Scientist: What surface of the target does the binder cover?

Colleague: A largely hydrophobic, mostly helical face of nucleoid-associated protein SR3Q1_09725, from an unclassified Quinella. The binder is a 64-residue miniprotein with two helices. All structures and binding effects here are computed, not measured.

Scientist: These are the starting sequences.

Target: MAQQGFDLNAIMKQAQMLQRSFEENKARLKQETATAQVGGGMVSATVDGEKVVKEIKIAPELVQDGDVSAIEDLVVSAINAANAEMDKKISANMSAFAGNALGGLGNLGDLGNMNDLIGKFLGGGKA

Starting binder: PSKEELKKEALKAGLRMAIHRLREIMEEGKKNEELSEEEKKLFEKVLRIMIKTLEEVIEFLDNN

The first trial is L6I/I25M/M50I. Binder L6 has no steady contact, I25 rests on target M114, L117 and I118, and M50 on target A15. Weaker or stronger?

Colleague: Neither, as predicted, so the start remains the working design. I6 still makes no steady contact, M25 keeps only target I118, and I50 adds target L105. Gains and losses may cancel.

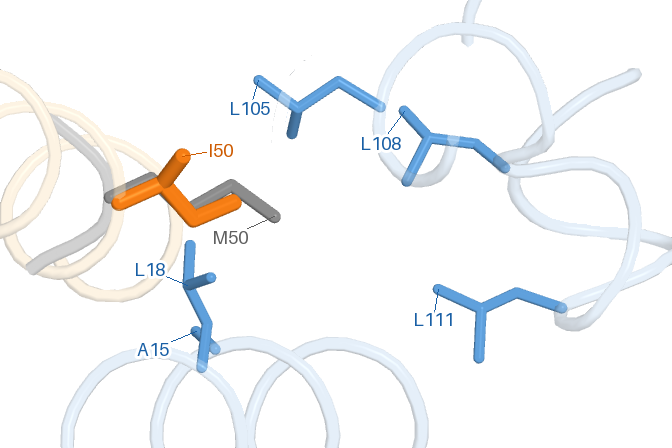
Close-up of M50I with target A15, L18, L105, L108 and L111, showing the old side chain in gray, the new in orange and target residues in blue. In every panel, a dashed line is a polar contact in that particular model; the description keeps to bonds found in a majority of the models.

Scientist: Next is E28L/M50I/T53I. Binder E28 has no steady contact, M50 meets target A15, and T53 lies against target L18, Q19 and F22. What does that do to engagement?

Colleague: Probably strengthens it, and this becomes the working design. I53 adds target F97, while L28 and I50 only graze the target. Binder E56 also gains a salt bridge to target K26. Replacing threonine's hydroxyl with hydrocarbon plausibly suits that aromatic patch, though no substitution is isolated.

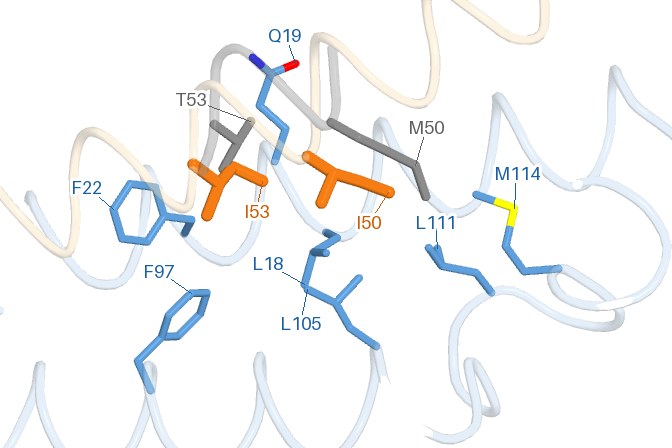
Close-up of T53I and M50I with target residues including L18, Q19, F22, F97 and L105.

Scientist: In G14A/F43L, binder G14 starts out brushing target L102, and F43 sits on target L117 and F121. Is affinity lost or gained?

Colleague: A gain is predicted, and both are kept. The pose shifts: L43 now meets target L8, A14 lightly touches target L102 and I118, and binder I50 and L54 settle on target A15 and L105, respectively. Alanine may steady the first helix, but the improvement could equally come from the new seating.

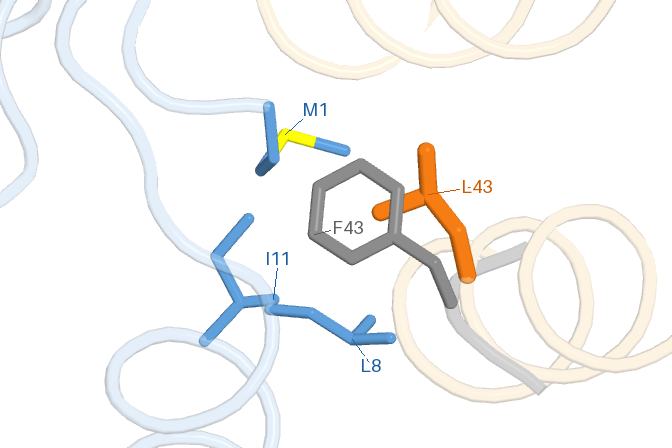
Close-up of F43L with target M1, L8 and I11, the old binder laid onto the new pose.

Scientist: Does E39D/F60I leave affinity intact? Binder E39 touches target L8, and F60 covers target F22, K26 and M94.

Colleague: Predicted affinity actually increases, so both carry forward. Each new residue keeps the same partners. Binder L42 regains target N9, and K45 and I49 regain target M12, although L54 and V57 each give up some packing. Shorter side chains may let the helix settle differently, but the contacts do not explain the gain clearly.

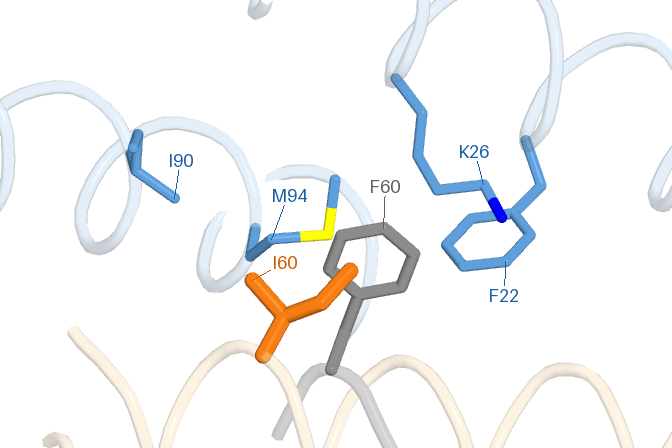
Close-up of F60I with target F22, K26, I90 and M94.

Scientist: Now I53V/I60L. Binder I53 contacts target L18, Q19, F22 and F97, and I60 contacts target F22, K26 and M94. Stronger binding, or weaker?

Colleague: Neither in the model, and the working design stands. Both retain their partners, suggesting that these sites accept modest changes in aliphatic shape.

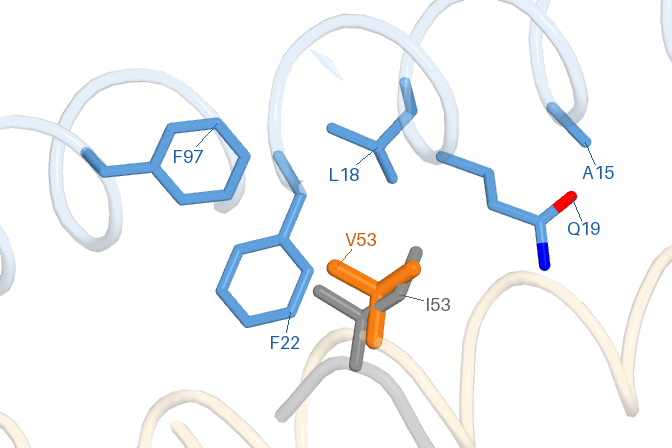
Close-up of I53V with target A15, L18, Q19, F22 and F97.

Scientist: Predict the consequence of V46A/I53V. Binder V46 lies on target I11 and M12, and I53 has the partners just described.

Colleague: Probably stronger engagement, giving a new working design. Both smaller residues keep their contacts, while binder I50 gains target L18 and L54 recovers target L105. Less bulk may let the second helix sit closer. I53V brought no gain alongside I60L, which points toward A46 or the pairing without proving either.

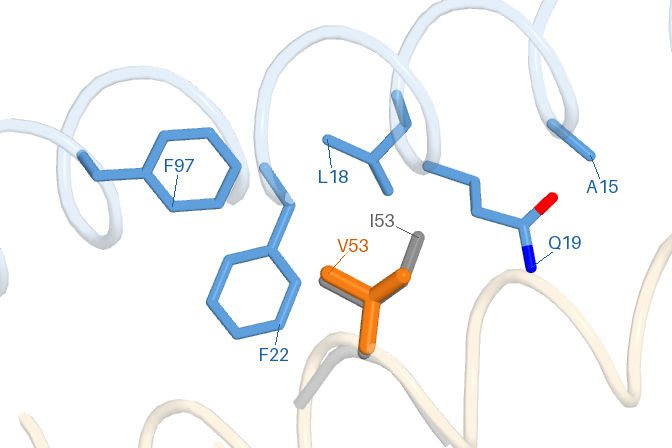
Close-up of I53V with target A15, L18, Q19, F22 and F97.

Scientist: With K8Q/L28F, binder K8 begins by grazing target S91, and L28 now has no steady contact. Does the variant gain or lose affinity?

Colleague: Neither gain nor loss is predicted, so it is set aside. Q8 hydrogen-bonds to target S91, and F28 reaches target F121 and L122. These peripheral contacts apparently add little.

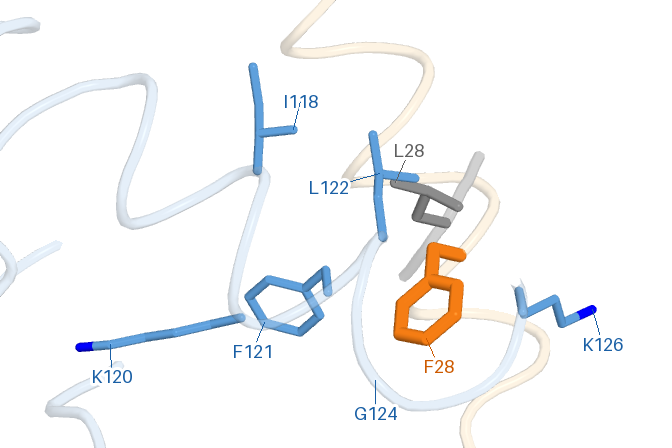
Close-up of L28F with target residues including I118, F121 and L122.

Scientist: Is affinity preserved with K8H/I25P? Binder K8 skims target S91, and I25 no longer has a steady partner.

Colleague: No, computed affinity drops, and neither is kept. H8 hydrogen-bonds to target S95, and P25 touches target I118 and F121. Proline cannot donate a backbone hydrogen bond, so strain in the first helix may outweigh those contacts.

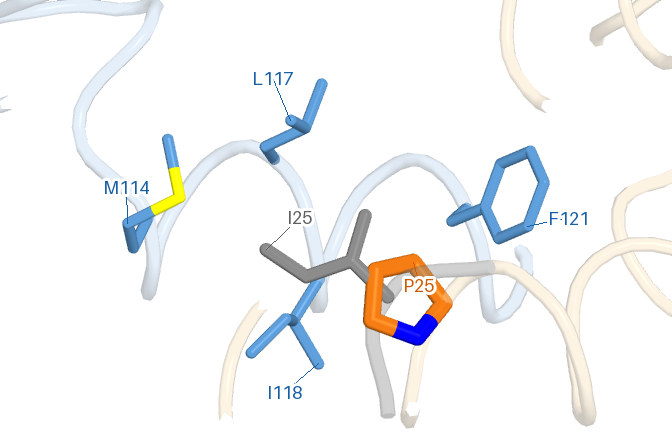
Close-up of I25P with target M114, L117, I118 and F121.

Scientist: Take L11F/I60F/L61M. Binder L11 rests on target S95 and A98, I60 on target F22, K26 and M94, and L61 on target S91 and M94. Weaker or stronger?

Colleague: Far weaker by prediction, so the working design stays. F11 adds target G99 and I118, and F60 keeps the same partners. But M61 only brushes target M94 and S95, and binder V57 loses target M94. The rings may pry this end loose, though the three substitutions cannot be separated.

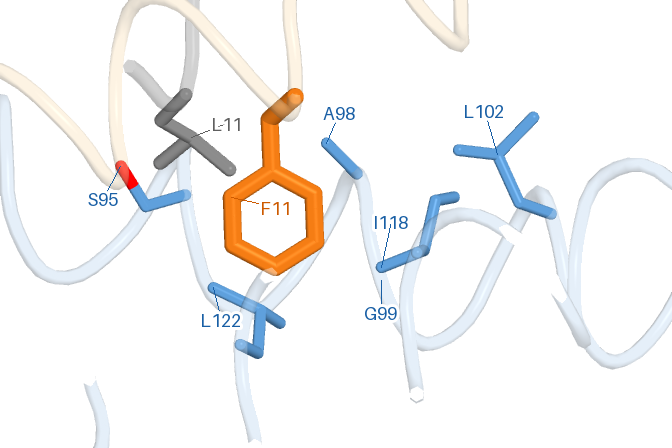
Close-up of L11F with target S95, A98, G99, L102, I118 and L122.

Scientist: How would L11I/I25M/D39Q affect engagement? Binder L11 touches target S95 and A98, I25 nothing steadily, and D39 target L8.

Colleague: Probably no change, and none is adopted. I11 trades target A98 for L122, M25 finds no steady partner, and Q39 keeps target L8. Binder N64 gains a hydrogen bond to target K51. Position 39 seems not to require a charge.

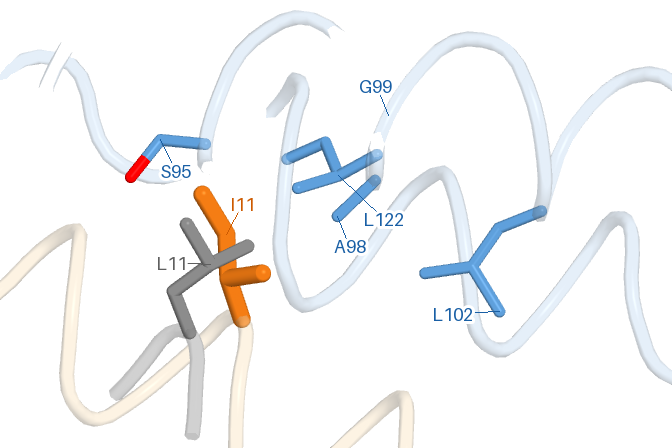
Close-up of L11I with target S95, A98, G99, L102 and L122.

Scientist: Consider K8R/A14L/V53P. Binder K8 and A14 lightly touch target S91 and L102, respectively, and V53 sits among target L18, Q19, F22 and F97. A loss of affinity, or a gain?

Colleague: A predicted loss, so it is dropped. R8 hydrogen-bonds to target S91 and L14 presses on target L102. However, P53 retains only target F22, and binder I60 loses target F22 and K26. Proline probably distorts the main binding helix.

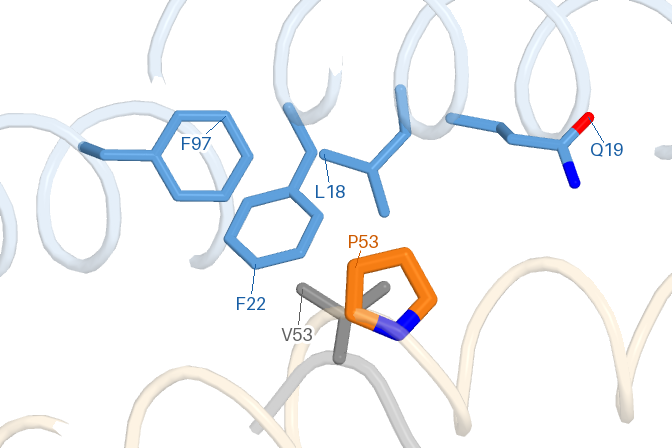
Close-up of V53P with target L18, Q19, F22 and F97.

Scientist: Does R21L/A46Y leave affinity intact? Binder R21 has no steady contact, and A46 faces target I11 and M12.

Colleague: No, modelled affinity falls, and the working design is unchanged. L21 reaches target N113 and M114. Y46 exchanges target I11 for A15, while binder L42 and K45 lose target M12. The ring may displace its neighbours, but losing the arginine could also matter.

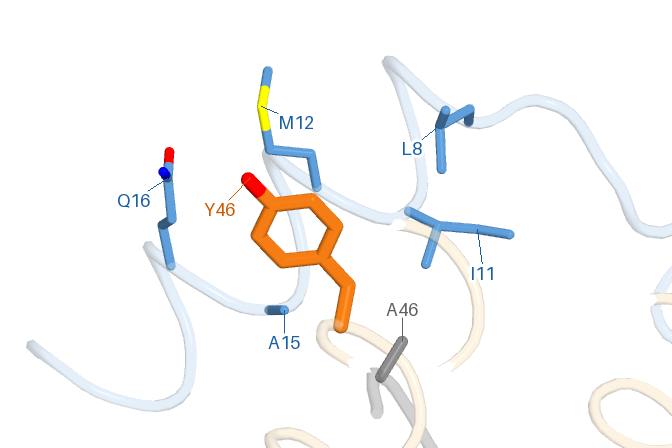
Close-up of A46Y with target L8, I11, M12, A15 and Q16.

Scientist: For L42K/I50F, binder L42 contacts target L8 and M12, and I50 contacts target A15, L18 and L105. Is binding stronger or weaker?

Colleague: Neither, according to the prediction, so both are left out. K42 loses target M12 but hydrogen-bonds to target N9, and F50 adds target Q14 and L108. There seems to be room for a ring at 50, with no net benefit in this pairing.

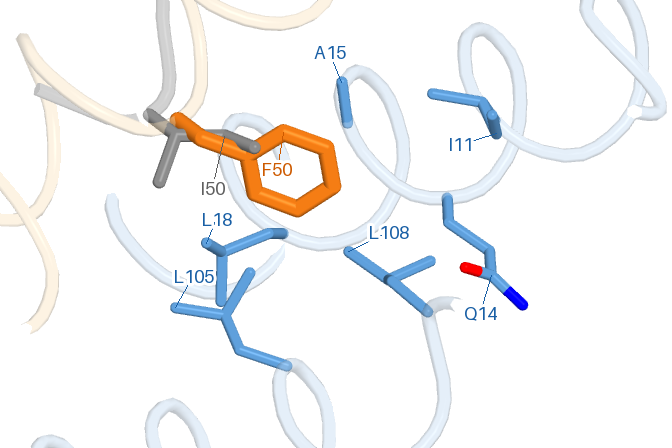
Close-up of I50F with target I11, Q14, A15, L18, L105 and L108.

Scientist: What do you expect from R21I/I60E? Binder R21 lacks a steady partner, and I60 lies across target F22, K26 and M94.

Colleague: Probably much weaker engagement, and it is not kept. I21 makes no steady contact, E60 retains only target M94, and binder E56 loses its salt bridge to target K26. A carboxylate likely suits this greasy patch poorly, even beside a lysine. Still, both trials replacing R21 fare worse in the predictions, so that substitution may contribute.

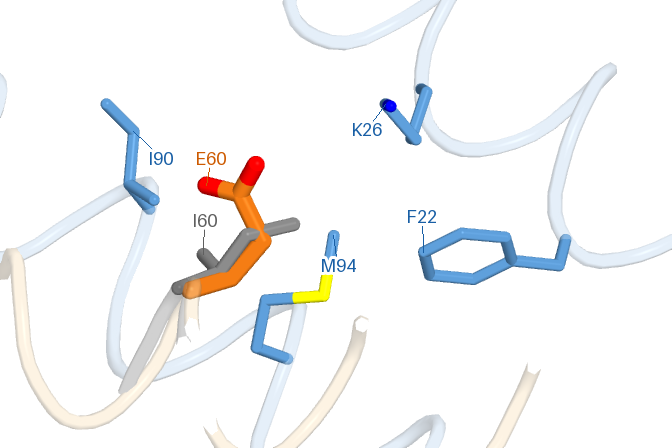
Close-up of I60E with target F22, K26, I90 and M94.

Scientist: In L15Y/N64Q, binder L15 starts on target A98 and L102, and N64 on target I90. Does affinity rise or fall?

Colleague: It is predicted to fall, so the working design holds. Y15 keeps both partners and hydrogen-bonds to the backbone of target A98, but Q64 has no steady contact. Binder I50 loses target L105, and V53 loses target F97. Tyrosine's bulk may disturb the neighbouring packing.

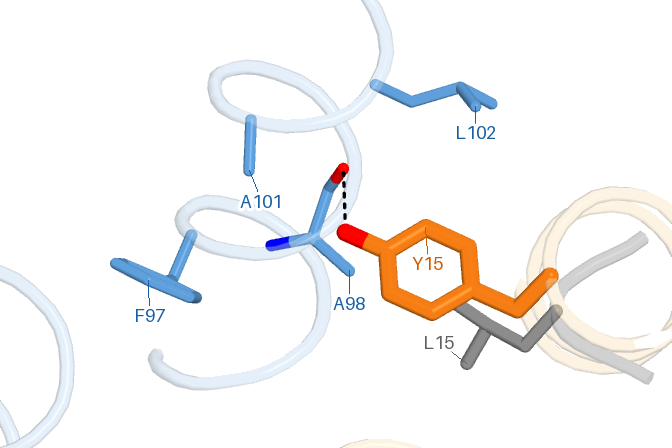
Close-up of L15Y with target F97, A98, A101 and L102.

Scientist: Does affinity survive L42E/A46Y? Binder L42 touches target L8 and M12, and A46 touches target I11 and M12.

Colleague: Yes, predicted affinity is about intact, and the working design stays. E42 keeps only target L8, while Y46 holds both partners and adds target A15. Tyrosine can evidently fit here, so its bulk alone is unlikely to explain the R21L/A46Y result.

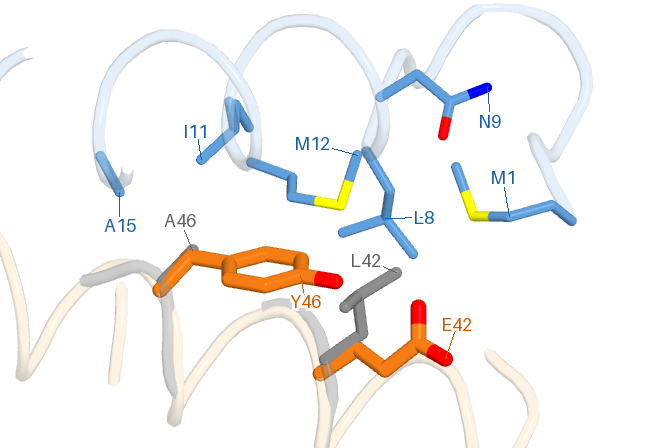
Close-up of A46Y and L42E with target M1, L8, N9, I11, M12 and A15.

Scientist: Which design is best overall?

Colleague: The one from the V46A/I53V trial, which differs from the start by G14A/E28L/E39D/F43L/V46A/M50I/T53V/F60I. It is predicted to bind far better, with a confidently modelled interface.

Final binder: PSKEELKKEALKAALRMAIHRLREIMELGKKNEELSEEDKKLLEKALRIIIKVLEEVIEILDNN

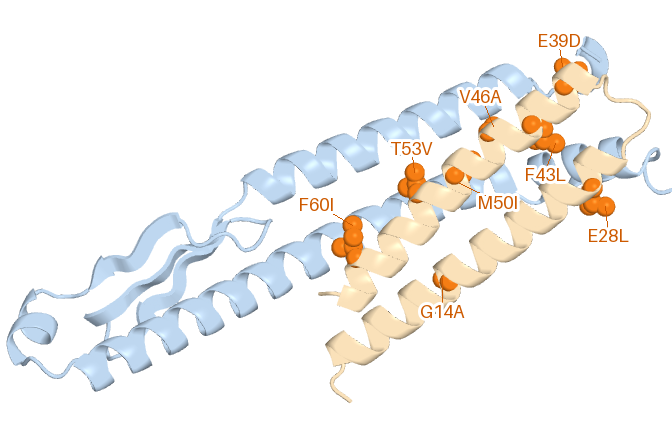
The whole final complex, with the target pale blue, the binder pale orange and side chains that differ from the start as orange spheres.

Scientist: So what does this target want from a binder?

Colleague: The predictions favor an unbroken second helix with compact hydrophobic side chains. Binder L43 and A46 meet the target's L8, I11 and M12 patch. I50, V53, L54 and V57 cover the region around target L18, F22, F97 and L105, while I60 and L61 sit on target M94. Binder E56 pairs with target K26, and L11 and L15 from the first helix rest on target A98.

Positions 39 and 42 appear to tolerate polar residues, and 46 and 50 can take rings without evident gain. The predictions argue against proline within either helix and a charge at 60, and suggest caution with aromatics at 11, 15 and 60 or with replacing R21. Since substitutions came in groups, each of these preferences is an inference.